Student: Which surface does this nanobody cover on its target, a DUF4248 domain-containing protein from Bacteroidales?

The target sequence is: MENFKIRAYGIGELACCYFPDITVGAARRKLMYWISLQPDLVAALRASGFNGRVRSFLPVQVRLIVEALGEP

The starting nanobody is: QVQLQESGGGLVQAGGSLRVSCAASGRTSGILMMAWFRQAPGKEREFLAAMSTGGIINYGDSVRGRFTISRDYAKNSVDLQLDGLRPEDTAVYYCAALLLLVVGRIRPLRFYWGQGTQVTVSS

Predicted structure:
């Protein structure tokens, strides 16, 4: 399905939306790298509850990512 | 636009306490979350605490148990109570707000920063 929706996503799930042609592990690393390049995005994700231990993004976190990186 | 005004910083002895406050003014109806960060010279900005409009609270790892975030709903302000202060807590403390903006037919999110308030802890 082609239309991207703002909702909760698993980290790998969202990463595969951005990078569908590589492994889930590689997609996760690449997405996290892209996020790391934007200090304000990192700050906003941390403030909304994201840390190194969570396995998914909340809907608000997905919106933050999409606002910064564009829709997949 | 929104304006964020921090206050309550200053000089305090180790072991002491301070309360820093962040008041928001301007177009505040779109604020979804308010947060506190700090930055010491030569270091990266560090997340301390945040509170959503729904009352969900998140704390940074390094300040768990020492800092307490609270909200004054009438003033659209959030305060951070800083207890058990140590010299390594010396930093500029920044308020930030996550806003839902309305720009025509789209609703982007923006993270806005205050100017900061200095907290200095002497030994």
């Amino acid at each position: 399905m082609e239309n991207f929706k703002i909702r909760a996503y698993g980290i790998g799930e969202l990463a595969c939306c951005y990078f569908p042609d590589i492994t889930v592990g590689a997609a996760r690393r690449k997405l996290m790298y892209w996020i790391s390049l934007q200090p304000d995005l990192v700050a906003a994700l941390r403030a909304s509850g994201f840390n190194g231990r969570v396995r998914s993004f909340l809907p608000v976190q997905v919106r933050l990512i999409v606002e910064a990186l564009g829709e997949p | 636009q929104v304006q964020l005004q921090e206050s309550g910083g200053g000089l305090v002895q180790a072991g002491g306490s301070l309360r820093v406050s962040c008041a928001a003014s301007g177009r505040t109806s779109g604020i979804l979350m308010m947060a506190w960060f700090r930055q010491a010279p030569g270091k990266e900005r560090e997340f301390l605490a945040a509170m959503s409009t729904g009352g969900i609270i998140n704390y940074g790892d390094s300040v768990r148990g020492r800092f307490t975030i609270s909200r004054d709903y009438a003033k659209n302000s959030v305060d951070l109570q800083l207890d058990g202060l140590r010299p390594e807590d010396t930093a500029v403390y920044y308020c930030a707000a996550l806003l839902l903006l309305v720009v025509g037919r789209i609703r982007p999110l923006r993270f806005y920063w205050g100017q900061g308030t200095q907290v200095t802890v002497s030994s």

Tutor: It covers a helical face where the target's A43, A44, A47 and L64 offer nonpolar surface among charged residues such as D40, R63 and E67. Numbering runs sequentially along each chain, without an antibody scheme. Every structure and outcome here is a prediction, and none rests on binding measurements.

Student: What does L100->P do in CDR3? The leucine only grazes the target's R63.

Tutor: It is predicted to strengthen binding greatly, and this design becomes the parent sequence. Proline merely brushes the target's E67, but the pose shifts. Binder L32 gains target L64 and E67, and binder M33 trades target S48 for A44, while framework F37 and F47 lose target A43 and R46, respectively. Proline's restricted backbone may favor a loop shape that seats the nanobody better.

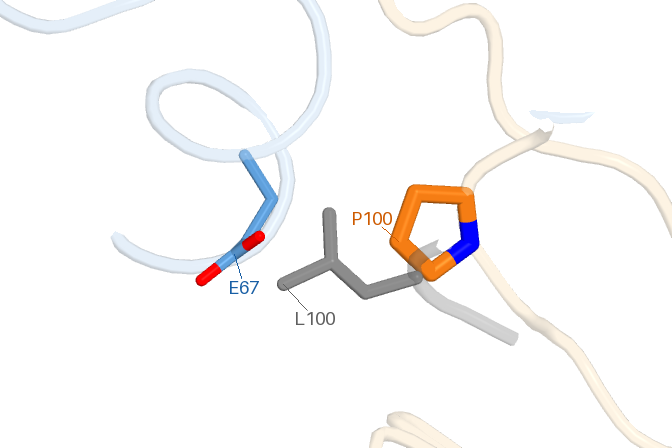
L100->P is shown near target E67, with the old binder laid onto the new pose, the old side chain gray, the new one orange and target residues blue. These views use one predicted model apiece and draw its polar contacts as dashes; the text goes by what most predictions agree on, which may be fewer bonds.

Student: L32 in CDR1 now rests against the target's L64 and E67. What about L32->N?

Tutor: The modelled interface deteriorates sharply. Asparagine keeps L64 but loses E67. A polar amide probably covers this patch less well than leucine's branched hydrocarbon.

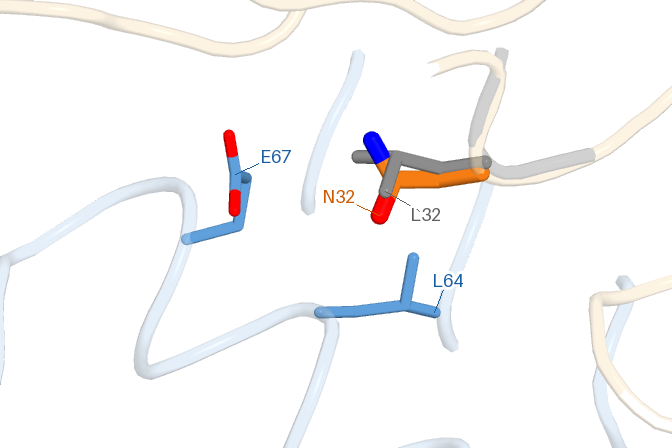
L32->N is shown with target L64 and E67.

Student: And N58->G together with R110->K? In CDR2, N58 lies against target S48, while R110 in CDR3 skims target D40.

Tutor: The pair is expected to reduce affinity substantially. Glycine hardly reaches target A47, and lysine still skims D40. Binder I56 gains target V60, but binder L98 loses target A44, and F111 loses both A43 and A44. Uncovering those alanines may be the cost, though neither replacement can be singled out.

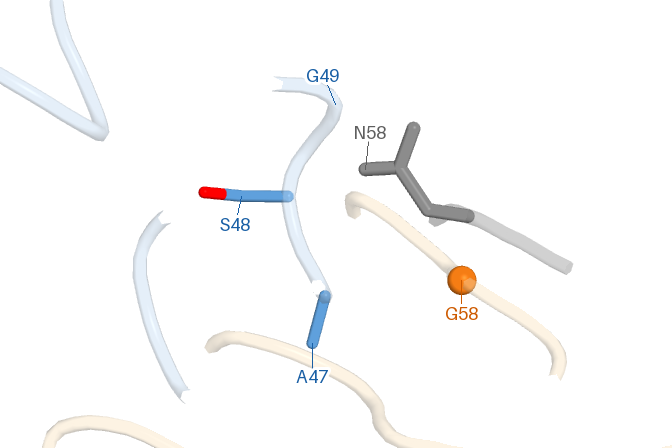
N58->G is shown with target A47, S48 and G49.

Student: L98 in CDR3 sits on the target's A44. How does L98->A fare?

Tutor: It is predicted to be highly damaging. No reliable pose emerges, so new contacts cannot be described. Alanine may be too short to reach a partner that is itself so small.

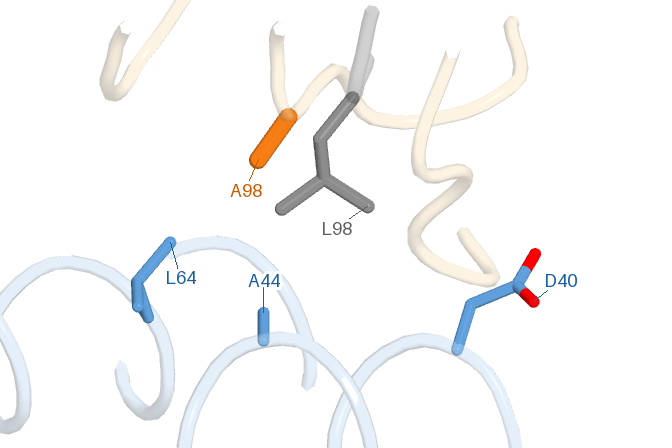
L98->A is shown with target D40, A44 and L64.

Student: F111 in CDR3 covers target D40, A43 and A44, and its backbone hydrogen-bonds to D40. What follows from F111->L?

Tutor: Binding is predicted to weaken greatly, and the placement of the nanobody becomes uncertain. Leucine is hydrophobic too, so the ring's broad, flat shape is probably what suits this stretch of helix.

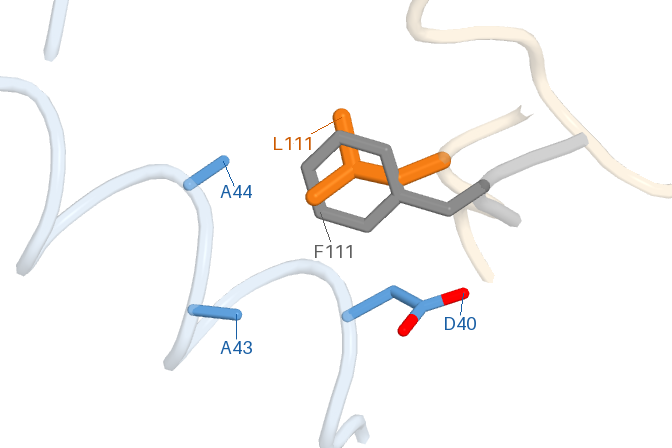
F111->L is shown with target D40, A43 and A44.

Student: What about M33->Y in CDR1, where methionine contacts the target's A44 and A47?

Tutor: That is expected to hurt badly. The complex has no dependable arrangement to inspect. Perhaps a rigid ring cannot follow the surface as flexible methionine does.

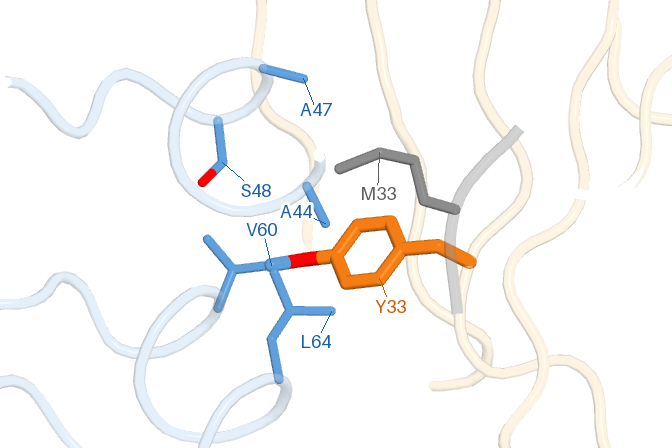
M33->Y is shown with target A44, A47, S48, V60 and L64.

Student: T53 in CDR2 makes only glancing contact with target R63. What happens with T53->G?

Tutor: It is predicted to be tolerated, with no clear gain, so threonine stays. Glycine just brushes target V60. The threonine side chain apparently contributes little.

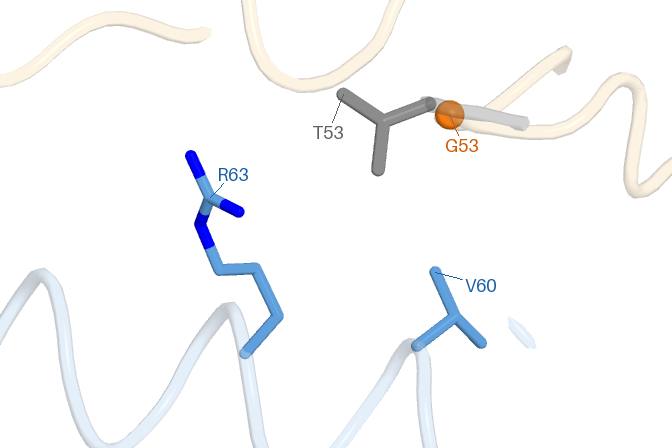
T53->G is shown with target V60 and R63.

Student: Suppose T53->N comes with P100->H. The old residues lightly touch target R63 and E67, respectively.

Tutor: The modelled interface deteriorates severely, leaving no trustworthy pose. Losing proline's backbone restraint is a plausible cause, given its earlier effect, but the replacements come together and asparagine may share the blame.

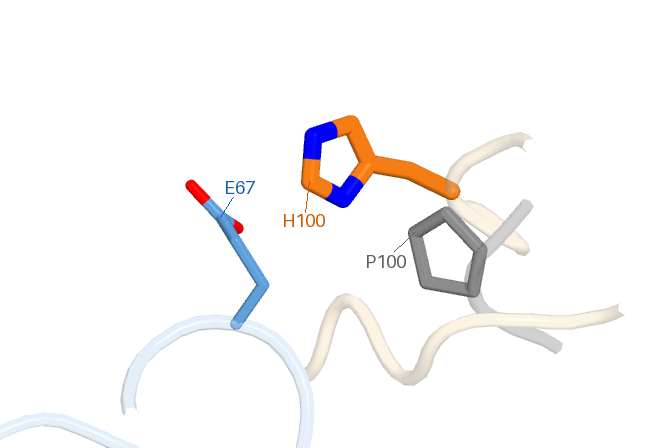
P100->H is shown with target E67.

Student: How about S52->M with T53->D in CDR2? Serine only just reaches target S48 and V60, and threonine target R63.

Tutor: Together they are expected to enhance affinity, and both enter the parent sequence. Methionine settles against S48 and V60, and aspartate forms a salt bridge with R63. Binder M33 also picks up target S48, and binder N58 hydrogen-bonds to the backbone of target A47. Longer nonpolar reach and complementary charge could each help, and their shares are unknown.

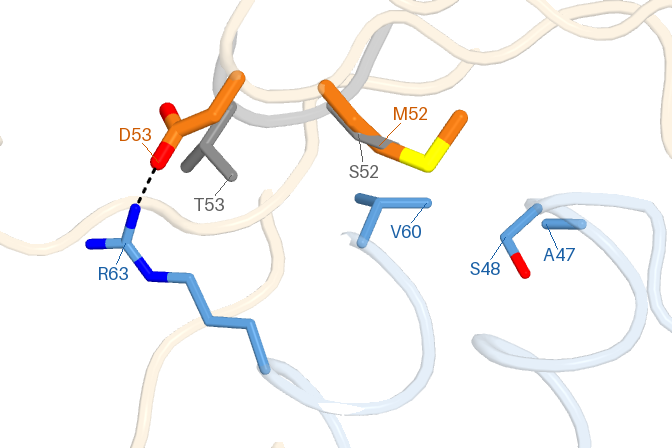
S52->M and T53->D are shown with target A47, S48, V60 and R63.

Student: L109 in CDR3 nestles against target L64, E67 and A68, with a backbone hydrogen bond to Q38. What does L109->Q do?

Tutor: It is predicted to weaken binding markedly. Glutamine keeps the Q38 bond and the A68 contact, and hydrogen-bonds to the backbone of L64. However, packing against L64 and E67 disappears, and binder M33 loses target S48. The new bond apparently cannot repay the lost nonpolar contact.

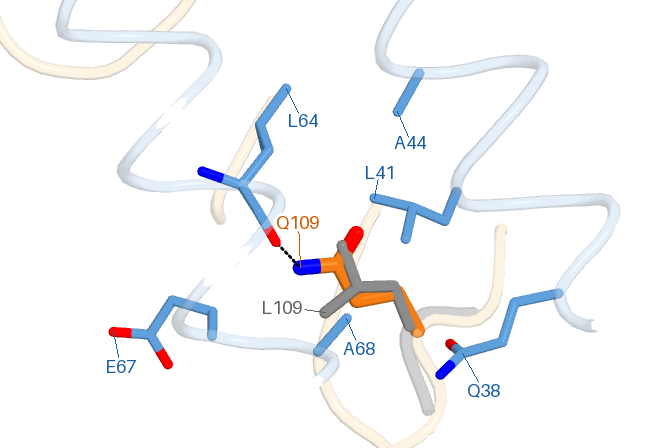
L109->Q is shown with target Q38, L41, A44, L64, E67 and A68.

Student: Its neighbor P108 scarcely meets the target's Q38. What about P108->F?

Tutor: The modelled interface improves, and phenylalanine joins the parent sequence. The ring lies against Q38. Binder R107 gains a hydrogen bond from its backbone to target Q38 and another to the backbone of target E67, while binder L109 reaches target L41. The salt bridge from binder D53 to target R63 is lost. Both the larger surface and a freer backbone may help CDR3 settle.

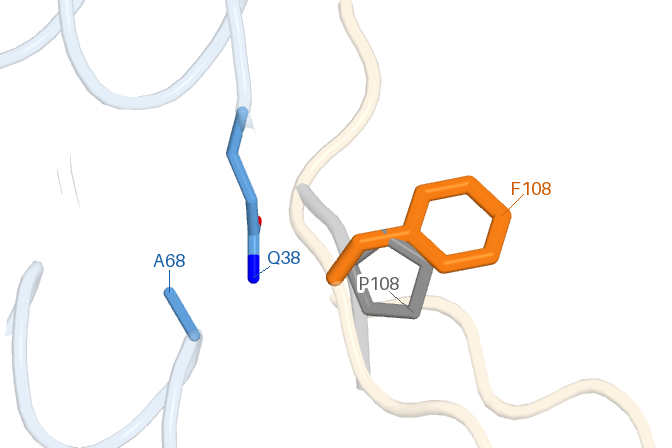
P108->F is shown with target Q38 and A68.

Student: With that ring resting on target Q38, what does F108->Y change?

Tutor: Predicted affinity is essentially unchanged, and phenylalanine stays. Tyrosine rests on Q38 too, suggesting that the ring does the work and the hydroxyl adds little.

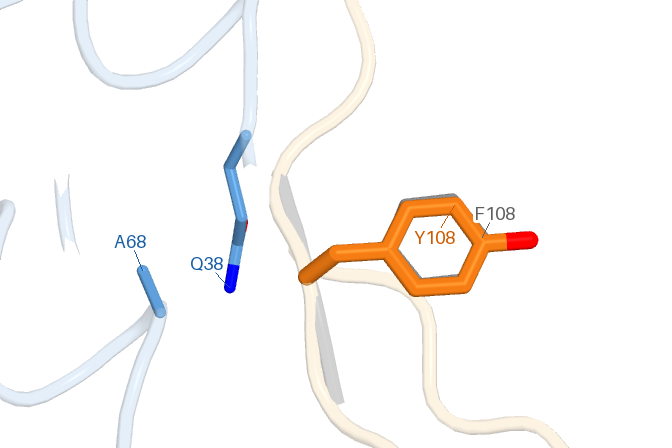
F108->Y is shown with target Q38 and A68.

Student: L109 now contacts target L41, L64, E67 and A68, and keeps its backbone bond to Q38. How does L109->E fare?

Tutor: It is expected to reduce affinity greatly. Glutamate retains all of these except L41. It likely pays for putting a negative charge in a mostly nonpolar spot beside E67. Since neutral glutamine also fares poorly, polarity itself seems unwelcome.

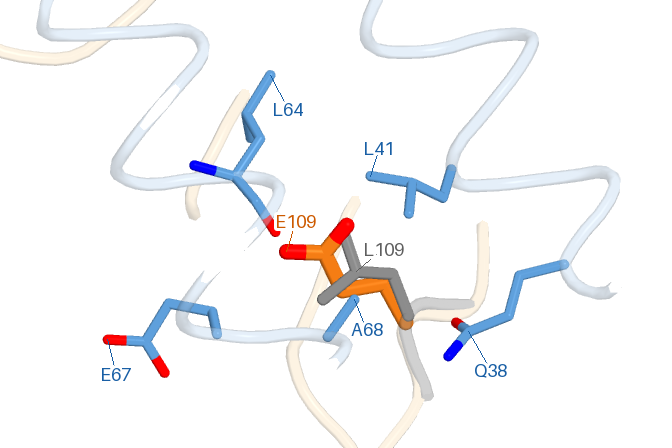
L109->E is shown with target Q38, L41, L64, E67 and A68.

Student: What about M33->V, replacing the methionine that spans target A44 and A47?

Tutor: It is predicted to be damaging. Valine leaves both alanines and only grazes target L64, and binder L98 loses target A44. Taken with tyrosine, this suggests a need for a side chain both long and slender.

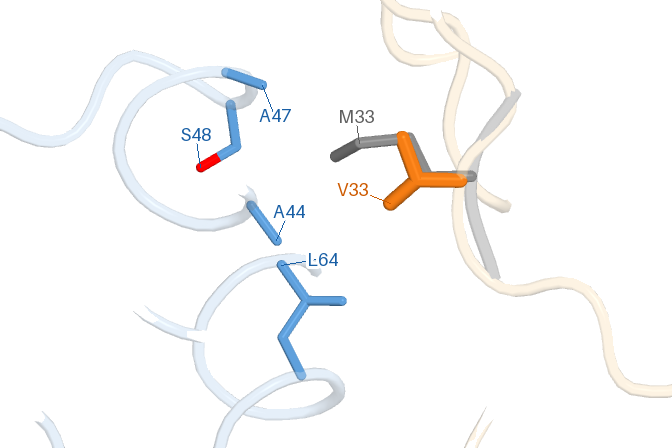
M33->V is shown with target A44, A47, S48 and L64.

Student: Binder N58 touches target A47 and S48 and hydrogen-bonds to the A47 backbone. What comes of N58->L?

Tutor: This replacement is expected to hurt. Leucine keeps only S48 and cannot supply the amide's hydrogen bond, a likely reason. Elsewhere, binder L32 loses target L64, binder M33 loses target A47, and binder M52 trades target S48 for L64. Binder D53 regains its salt bridge with target R63, apparently without making up the difference.

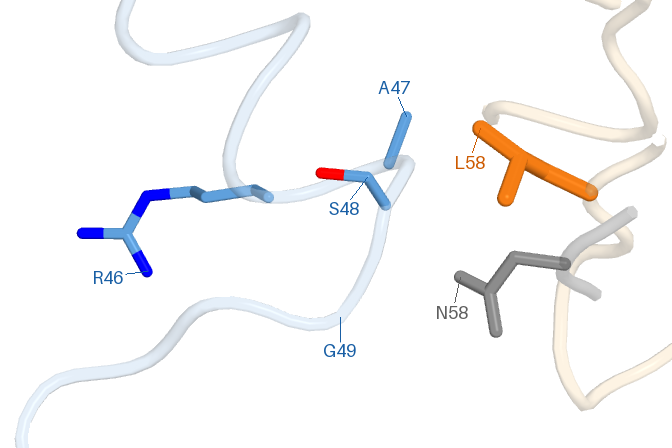
N58->L is shown with target R46, A47, S48 and G49.

Student: And L32->H, where leucine covers target L64 and E67?

Tutor: Binding is predicted to weaken. Histidine holds E67 but loses L64, and binder L109 loses target L41. Like asparagine, this more polar residue keeps just part of what leucine covers, which may explain the decline.

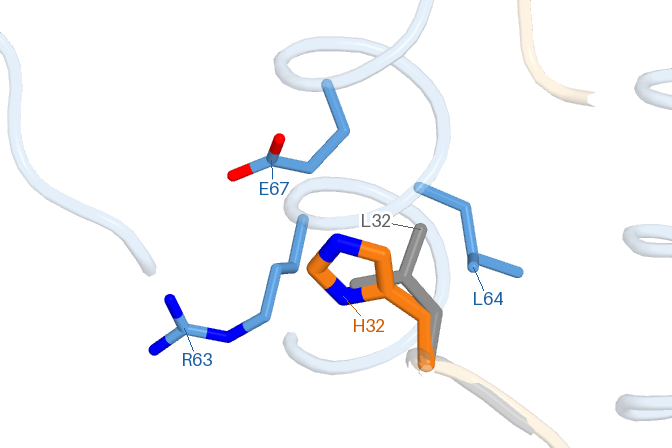
L32->H is shown with target R63, L64 and E67.

Student: I56 in CDR2 brushes the target's V60. What does I56->L do?

Tutor: It is predicted to be tolerated without benefit, so isoleucine remains. Leucine skims the target's L58 and V60. With such light contact, branching probably matters little.

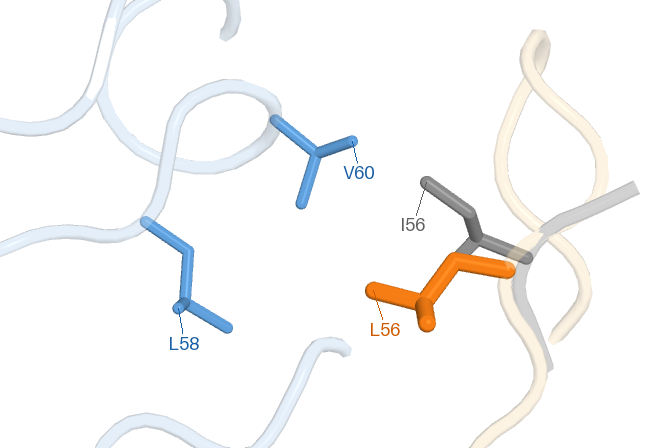
I56->L is shown with target L58 and V60.

Student: M34 in CDR1 has no consistent contact with the target. What about M34->T?

Tutor: The modelled interface is about as good as before, and methionine stays. Threonine makes no lasting contact either, consistent with a position outside the interface.

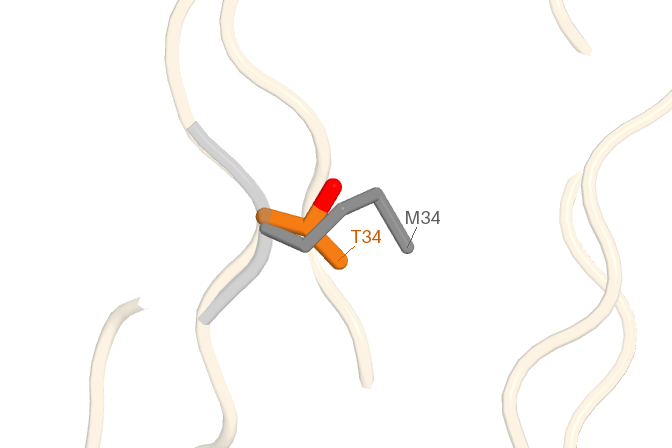
M34->T is shown with no target residue close enough to draw.

Student: What happens with L98->Y, given that leucine sits on target A44?

Tutor: It is predicted to be very damaging. Tyrosine touches target D40 and L64 as well as A44, but binder R107 and L109 lose their backbone bonds to target Q38, and binder F108 loses its contact there. The bulky ring may push that part of CDR3 away. Alongside alanine, it points to a medium-sized side chain here.

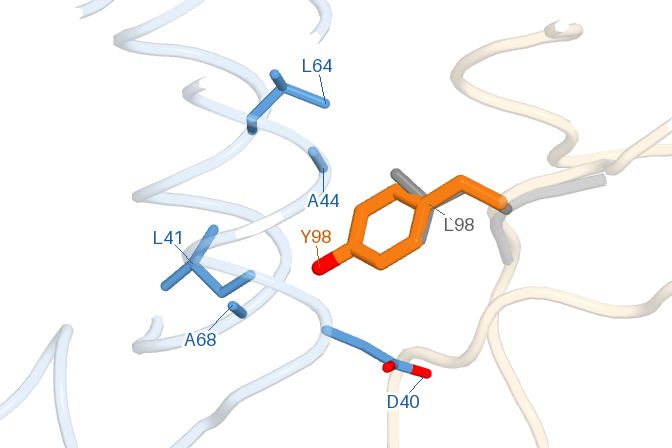
L98->Y is shown with target D40, L41, A44, L64 and A68.

Student: Which design is best overall?

Tutor: The one carrying L100->P, S52->M, T53->D and P108->F. It has a confidently modelled interface and is predicted to bind far more strongly than the start.

Its sequence is: QVQLQESGGGLVQAGGSLRVSCAASGRTSGILMMAWFRQAPGKEREFLAAMMDGGIINYGDSVRGRFTISRDYAKNSVDLQLDGLRPEDTAVYYCAALLPLVVGRIRFLRFYWGQGTQVTVSS

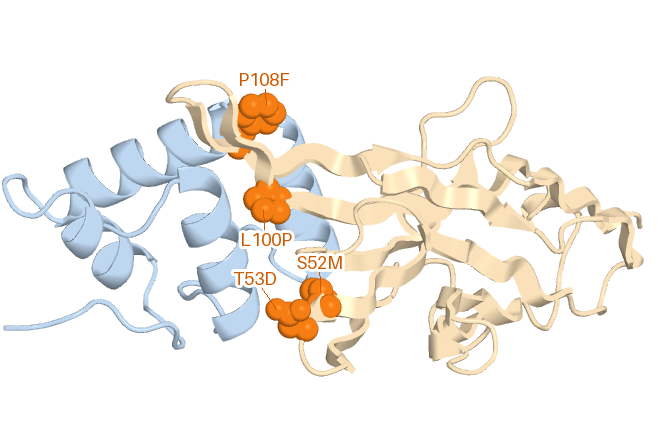
The whole final complex is shown with the target pale blue, the binder pale orange and side chains that differ from the start as orange spheres.

Student: So what does this target want from a binder?

Tutor: The predictions favor well-fitted nonpolar cover. The target's A43, A44 and A47 are served by the binder's aromatic F111, medium-sized L98 and flexible M33. The patch around target L64 and E67 prefers leucines at binder positions 32 and 109. Target Q38 suits an aromatic ring at binder 108, flanked by backbone hydrogen bonds, and the backbone of target A47 suits the amide of binder N58.

Proline is favored at binder 100, probably for loop shape. M52 and D53 are favored as a pair, though the salt bridge is absent from the best design. The predictions argue against polar residues at binder 32 and 109, shrinking 111, making 33 or 98 smaller or bulkier, and accepting extra contacts that cost CDR3 its hold on target Q38.